The starting design is a 119-residue nanobody against a glycosyltransferase family 2 protein from Glutamicibacter arilaitensis. All structures and binding effects here are predictions from computer-built interfaces, not measurements.

Target: MRKAVKSTMTLIPGRISVVIPAYNQEAYICDALSSLVRQKLGRWELEVLVVDDASDDQTAALVRSYQDQLPGLKLISLTENAGVSAARNAGLEQATGEYFTFLDPDDWYSPSTWKRWPNP

Starting design: QVQLQESGGGLVQAGGSLRLSCAASGSISNIRYMGWYRQAPGKLRELVAAILYDGIIIYADSVKGRFTISRDNAKNTVYLQMNSLKAEDTAVYYCNAYVSEGRRRYSYWGQGTQVTVSS

Folding the sequences together gives this model.
């Protein structure tokens, strides 16, 4: 997890922004999001930003279906497939957390990953 | 390998109810989620509801409050209770499962069951 640095935006202390670049990830995205639903946060607040890199499968629909499970989940839809680096940058541009991290859709976290964040 | 068998479709009047069933068989121990998609003529297949292996349930916005997905683990069967049906719910409903084999995921689909809602 890295400390966010933005010149034009006030960052929210105690918030971690999780940026998830996704392209045609319907097979994996639910497991990734569910790992965040089950996360034990301690004093942290999560902001979850999924960047849909113009998927043509059910990725975006599955993400939208998690709104009740992850309040504040943001879906950022790109108009064309621009690659993982562009998707990560698009998510970081909208991230508001003091710290940020990336989560690839075919990965996920244990329940205690962020209960305590010792230092950046 | 996973086989999925849907049942419970049919013709029903608007405002009515149907219950769909999807029985899974074969190599079912590694199913990560099961769910329902639907496809109306001339439209893309769309998510309706899914239940994950750990019990998390998701719904499409268009069915929230009207449809309920549930699972009977003893029967390896997923149900979709559809209440307050509308003409817009008319579609072929497909059962879907994603199965993990190592780090790879494979999807399996049933043959579909027709749901027709008349006014």
């Amino acid at each position: 997890m890295r400390k966010a640095v933005k010149s034009t935006m006030t960052l929210i202390p105690g918030r971690i922004s999780v940026v998830i670049p996704a392209y045609n990830q319907e097979a994996y995205i639910c497991d990734a999001l569910s790992s965040l639903v089950r996360q034990k946060l301690g004093r942290w607040e999560l902001e979850v930003l999924v960047v849909d890199d113009a998927s043509d499968d059910q990725t975006a629909a599955l993400v939208r279906s998690y709104q009740d499970q992850l309040p504040g989940l943001k879906l950022i839809s790109l108009t064309e497939n621009a690659g993982v680096s562009a998707a990560r940058n698009a998510g970081l541009e909208q991230a508001t957390g003091e710290y940020f991290t990336f989560l690839d859709p075919d990965d996920w976290y244990s329940p205690s990953t962020w209960k305590r964040w010792p230092n950046p | 390998q996973v086989q999925l068998q849907e049942s419970g479709g049919g013709l029903v009047q608007a405002g009515g109810s149907l219950r769909l069933s999807c029985a899974a068989s074969g190599s079912i121990s590694n199913i990560r989620y099961m769910g329902w998609y639907r496809q109306a003529p001339g439209k893309l297949r769309e998510l309706v509801a899914a239940i994950l292996y750990d019990g998390i349930i998701i719904y499409a916005d268009s069915v929230k409050g009207r449809f309920t997905i549930s699972r009977d683990n003893a029967k390896n069967t997923v149900y979709l209770q559809m209440n307050s049906l509308k003409a817009e719910d008319t579609a072929v409903y497909y059962c879907n499962a994603y199965v993990s084999e190592g780090r790879r995921r494979y999807s399996y689909w049933g043959q579909g069951t027709q749901v027709t809602v008349s006014s």

Numbering is sequential along each chain, not an antibody scheme. Residues belong to the binder unless marked as the target's.

The nanobody sits across a largely helical surface. In CDR1, R32 forms a salt bridge with target D31, and Y33 rests on target C30. In CDR2, L52 also meets target C30, D54 pairs with target R38, and I56 and I58 cover target S34, V37, S65, Y66 and Q69. From CDR3, Y98, R103 and R105 reach the target's E26–Y28 loop, with R105 also pairing with target D31. Framework residues contact target Q58, L62 and D68.

Each step is made from, and compared with, the running best.

## Step 1

L52I, D54W, Y98T and R105D together are predicted to be strongly deleterious. The variant cannot be placed reliably, so its contacts are unknown. Plausibly, W54 gives up the charge pairing with target R38, while D105 brings a repelling charge toward target D31.

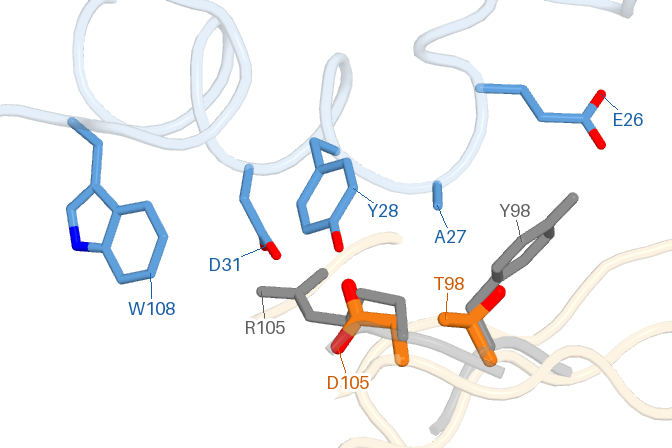
R105D and Y98T, laid onto the earlier pose near target E26, A27, Y28 and D31, with old side chains gray, new ones orange and target residues blue. Here and below, any dashes link polar atoms that lie close in one sampled model; the text follows the consensus of the predictions, so the two can differ.

## Step 2

L52V with I57T, both in CDR2, is expected to help, and becomes the running best. Where L52 rested on target C30, the smaller valine only grazes target C30, D31, S34 and Y66. T57 keeps the backbone hydrogen bond to target Q69, while R45 and R103 lose theirs to target Q58 and Y28. These contacts do not explain the gain.

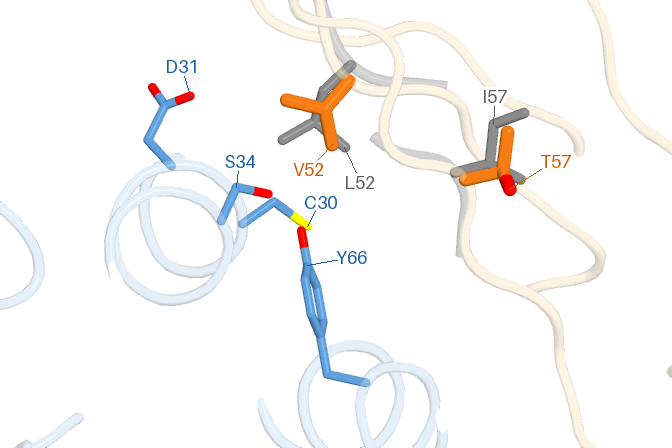
L52V and I57T, with target C30, D31, S34 and Y66.

## Step 3

Combining R32Y and Y59I is expected to hurt badly. No dependable pose emerges. Tyrosine cannot reproduce R32's salt bridge with target D31, a likelier cause than the change at Y59, which bonded to target S65 through its backbone.

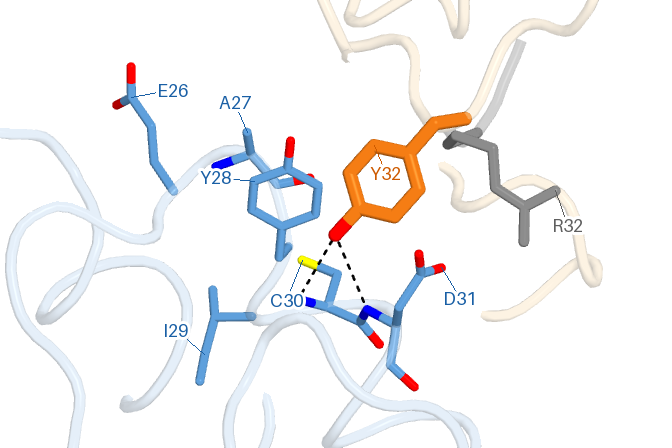
R32Y beside target residues E26 through D31.

## Step 4

The CDR1 substitutions Y33H and M34I are predicted to be beneficial, and both join the running best. Histidine stays against target C30 but lacks the hydrogen bond that Y33 was making to the backbone of target E26. Neither residue at 34 holds a target contact. L47 gains contact with target A61 and Y59 loses its bond to target S65, so a subtle reseating may be responsible.

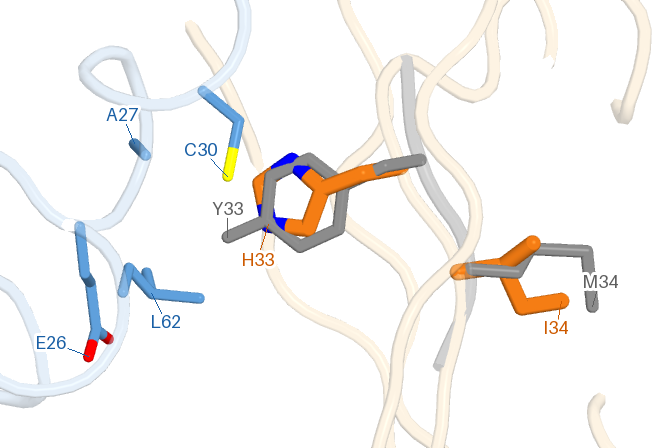
Y33H and M34I, with target E26, A27, C30 and L62.

## Step 5

For D54Q, G55V, R103K and R105K, the prediction is strongly deleterious. Q54 and V55 sit clear of target R38, and K103 skims target Y28 as arginine did. K105 keeps the salt bridge with target D31 but loses target A27, including the hydrogen bond to its backbone. Y98 also releases target E26. Despite new contacts from L47 and Y53, the combined losses suggest that keeping CDR3's charges is not enough.

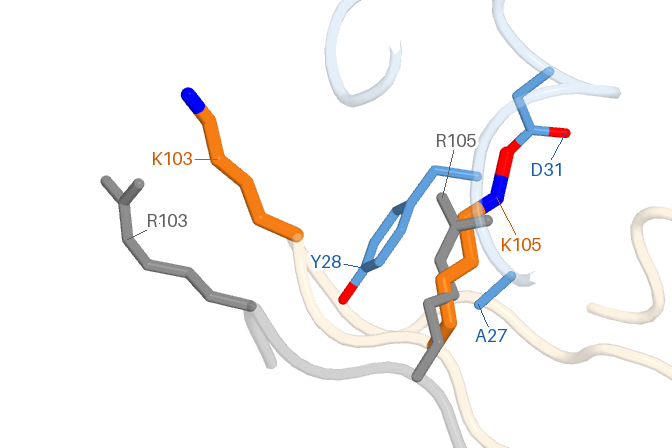
R105K and R103K near target A27, Y28 and D31.

## Step 6

I56T plus R105L is expected to hurt. I56 lay against target S34, V37, R38 and Q69, whereas the smaller, polar threonine reaches only Q69. Leucine still covers target A27 and Y28, but can make neither arginine's hydrogen bond nor its salt bridge. Either loss could matter.

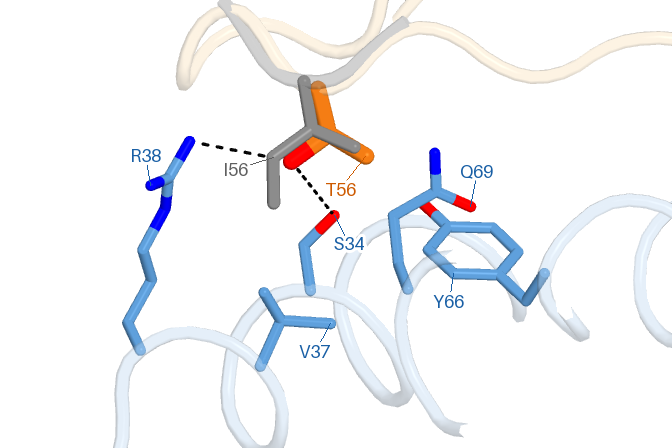
I56T among target S34, V37, R38, Y66 and Q69.

## Step 7

G55E and R103G are predicted to be neutral as a pair, and are not kept. E55 forms a salt bridge with target R38 while D54 loses its own, apparently trading one acidic partner for another. G103 gives up only a marginal contact with target Y28.

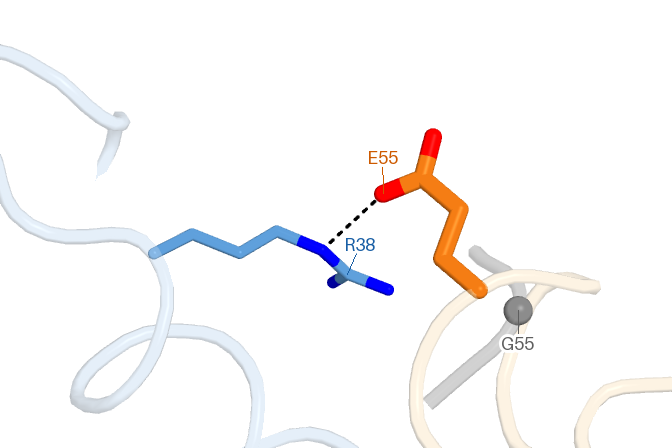
G55E beside target R38.

## Step 8

A large deleterious effect is predicted for I56K with Y59N. The binder finds no reliable placement. Y59 was only brushing target S65, so suspicion falls on K56, which would put a positive charge by the target's nonpolar V37 and positive R38.

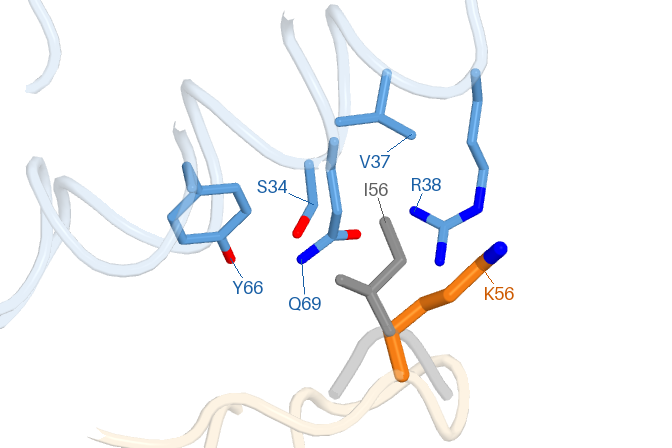
I56K with target S34, V37, R38, Y66 and Q69.

## Step 9

In CDR3, Y98W, S100D, R104K and Y106N are together expected to help, and all enter the running best. W98 lies against target E26 and A27 as tyrosine did, but without the hydrogen bond to E26. Its broader ring may cover this loop better. D100, K104 and N106 have no persistent target contacts, though they could contribute through loop shape or charge.

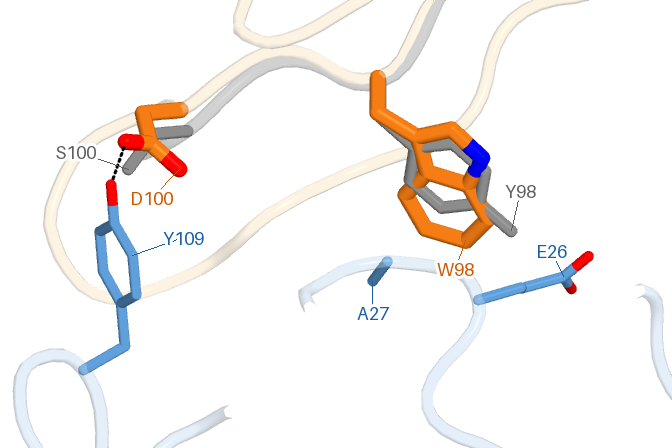
Y98W and S100D, with target E26, A27 and Y109.

## Step 10

R32K, I56F, Y59R and R105G are predicted to be strongly deleterious. Without a trustworthy pose, the causes are inferred. Glycine strips away the side chain that held target A27, Y28 and D31, lysine shortens the other reach to target D31, and phenylalanine may crowd target V37.

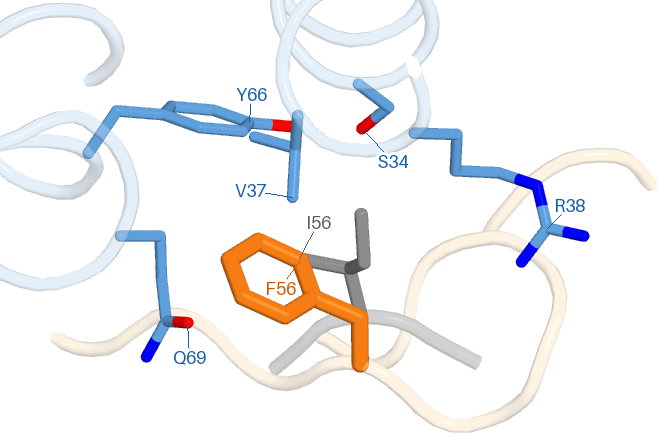
I56F against target S34, V37, R38, Y66 and Q69.

## Step 11

Pairing D100S with R105I is expected to hurt. I105 contacts target A27, Y28 and Y109, and S100 now grazes target Y109. As with leucine, the salt bridge to target D31 and the hydrogen bond to target A27 disappear, and nonpolar contact seems a poor replacement.

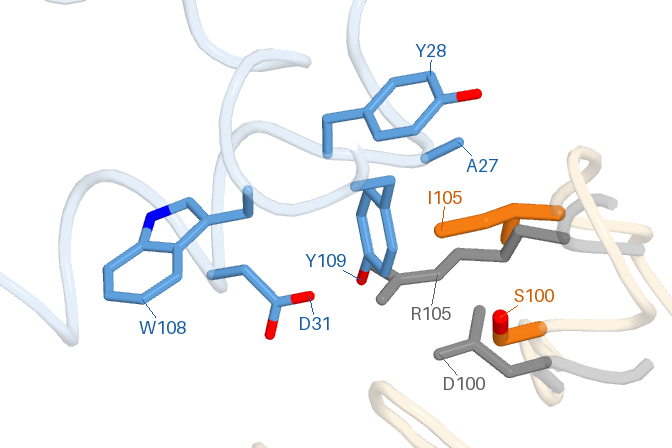
R105I and D100S near target A27, Y28, D31 and Y109.

## Step 12

With R32Y and I56L, the expectation is that binding is badly hurt. Y32 leans on target D31 without a salt bridge. L56 keeps target S34, V37 and Q69 and exchanges R38 for Y66. That looks like a modest shift, making the lost charge pair the likelier cause.

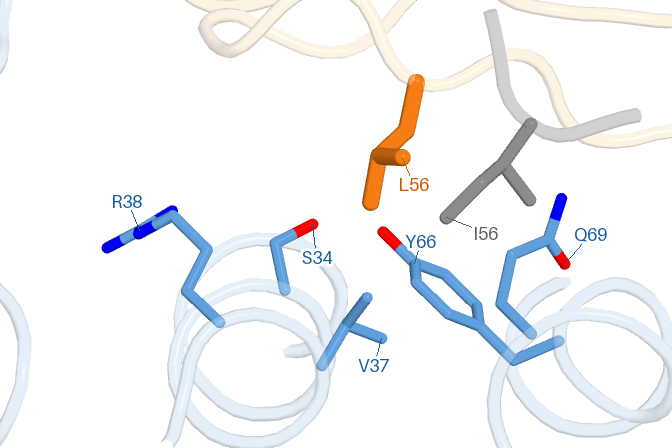
I56L among target S34, V37, R38, Y66 and Q69.

## Step 13

T57I and R105E give a strongly deleterious prediction. I57 retains the backbone bond to target Q69, but E105 loses target Y28 and D31 and scarcely reaches target A27. Repulsion from the target's acidic E26 and D31 is a reasonable explanation.

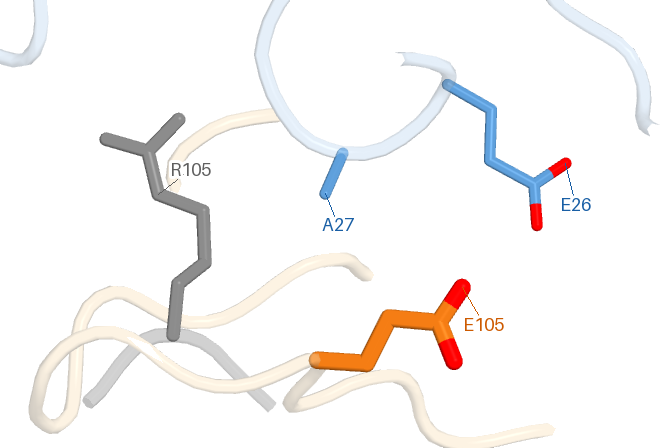
R105E near target E26 and A27, with the old binder laid onto the new pose.

## Step 14

D54Q with Y59S is predicted to be neutral, leaving the running best unchanged. Q54 loses the salt bridge with target R38 but preserves the backbone hydrogen bond and close contact. S59, like tyrosine, only skims target S65. The charge at 54 appears dispensable here, perhaps offset by a new hydrogen bond from H33 to target D31.

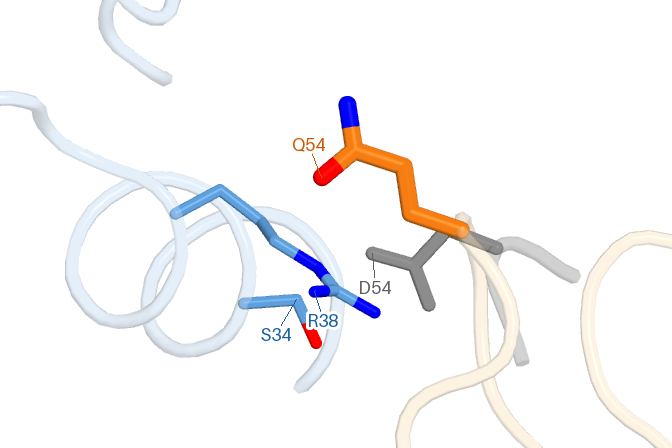
D54Q beside target S34 and R38.

## Step 15

Introducing R32Y, I56T, I58V and R105W is expected to hurt severely. The complex has no credible pose. Both arginines that paired with target D31 are gone, and both isoleucines on the target's helices are replaced by smaller residues, so several losses probably add up.

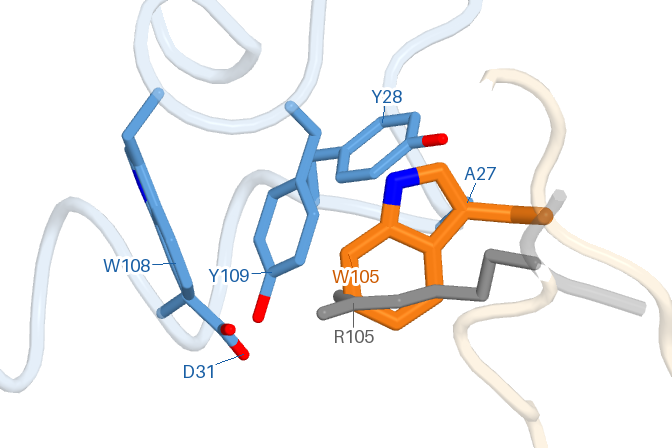
R105W laid onto the earlier pose, near target A27, Y28, D31, W108 and Y109.

## Step 16

The predicted effect of V52A and G55N is neutral, and neither is retained. V52 had settled against target C30, while alanine lightly touches target C30, S34, Y66 and W114. N55 drops glycine's faint contact with target R38. Neither position seems to bear much load.

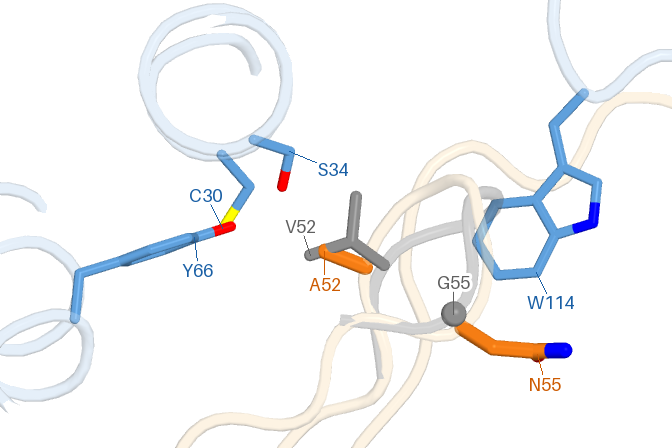
V52A and G55N near target C30, S34, Y66 and W114, with the old binder laid onto the new pose.

## Step 17

R32Y alongside Y59F is predicted to be strongly deleterious. Y32 hardly reaches target D31, F59 grazes target S65 as before, and L47 loses target A61. Since position 59 sheds only a hydroxyl and tolerated serine in step 14, the missing R32 salt bridge is the most plausible cause.

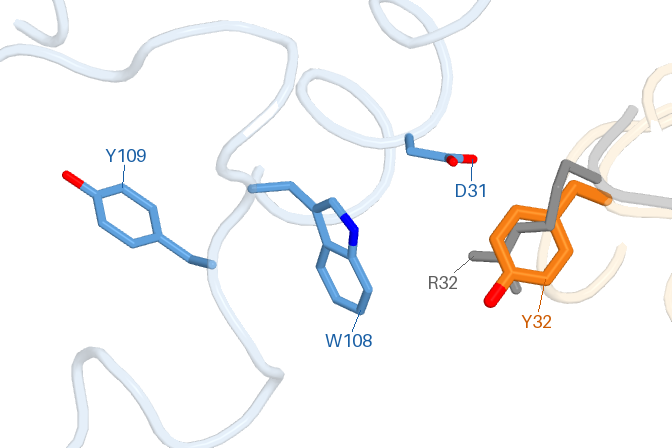
R32Y with target D31, W108 and Y109.

## Step 18

V52P, T57Y, I58R and D100K are expected to hurt greatly. The variant yields no usable pose. Proline may distort the start of CDR2, and arginine puts a long, charged side chain where I58 fitted against target S65 and Y66. The individual effects cannot be separated.

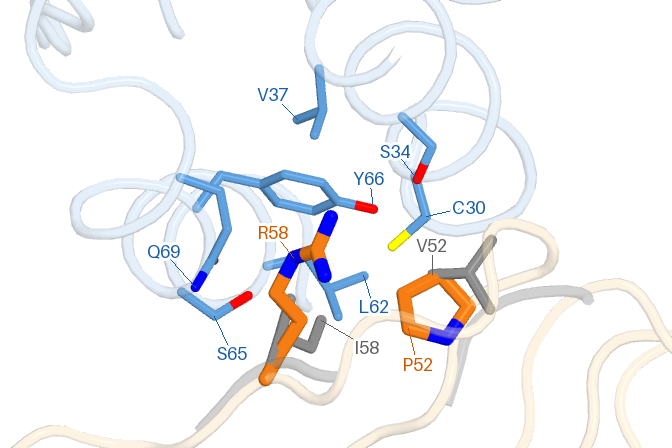
I58R and V52P near target C30, L62, S65 and Y66.

## Step 19

H33Q with W98Y is predicted to be deleterious. H33 had come to rest on target A27, whereas glutamine meets target C30. Y98 regains the hydrogen bond to target E26 and still contacts E26 and A27, while D54 fits less closely against target R38. The restored bond is evidently not enough, which hints that histidine and tryptophan cover this loop better.

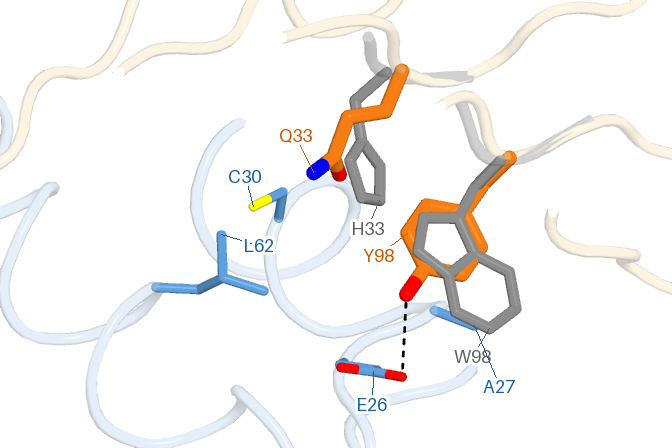
W98Y and H33Q, with target E26, A27, C30 and L62.

## The final design

The overall best comes from step 9 and carries Y33H, M34I, L52V, I57T, Y98W, S100D, R104K and Y106N. It is predicted to bind far better than the starting design, with a confidently modelled interface.

Final design: QVQLQESGGGLVQAGGSLRLSCAASGSISNIRHIGWYRQAPGKLRELVAAIVYDGITIYADSVKGRFTISRDNAKNTVYLQMNSLKAEDTAVYYCNAWVDEGRKRNSYWGQGTQVTVSS

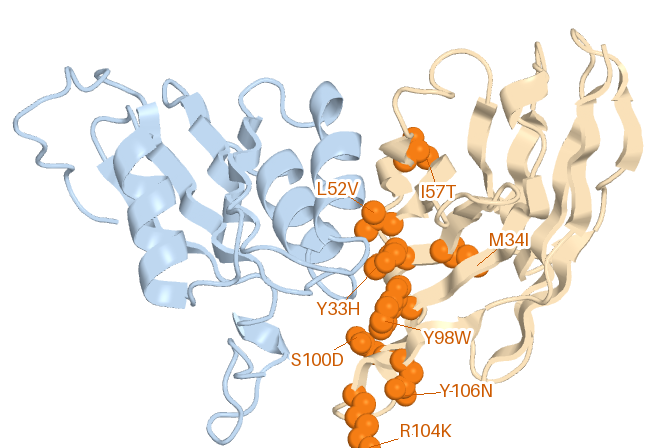
The whole final complex, with the target pale blue, the binder pale orange and side chains that differ from the start as orange spheres.

## What the target wants

Substitutions always came in groups, so preferences at single positions are inferences.

Above all, the predictions favor arginine at both 32 and 105, paired with target D31. R105 also bonds to the backbone of target A27 and lies along target Y28. Every variant replacing either arginine fares worse, even with lysine.

On the helices, they favor isoleucine at 56 and 58, against target S34, V37, R38, Q69, S65 and Y66. At the target's E26–A27 loop, they favor the rings of H33 and W98. The T57 backbone at target Q69, K64 at target D68, and framework Y37, R45 and L47 complete the interface.

There appears to be more freedom at 52, where valine or alanine serves, and at 55 and 103. Position 54 can be aspartate or, in one setting, glutamine, with contact to target R38 preserved.

The predictions argue against acidic or nonpolar replacements at 105, tyrosine at 32, and charged, aromatic or smaller side chains at 56.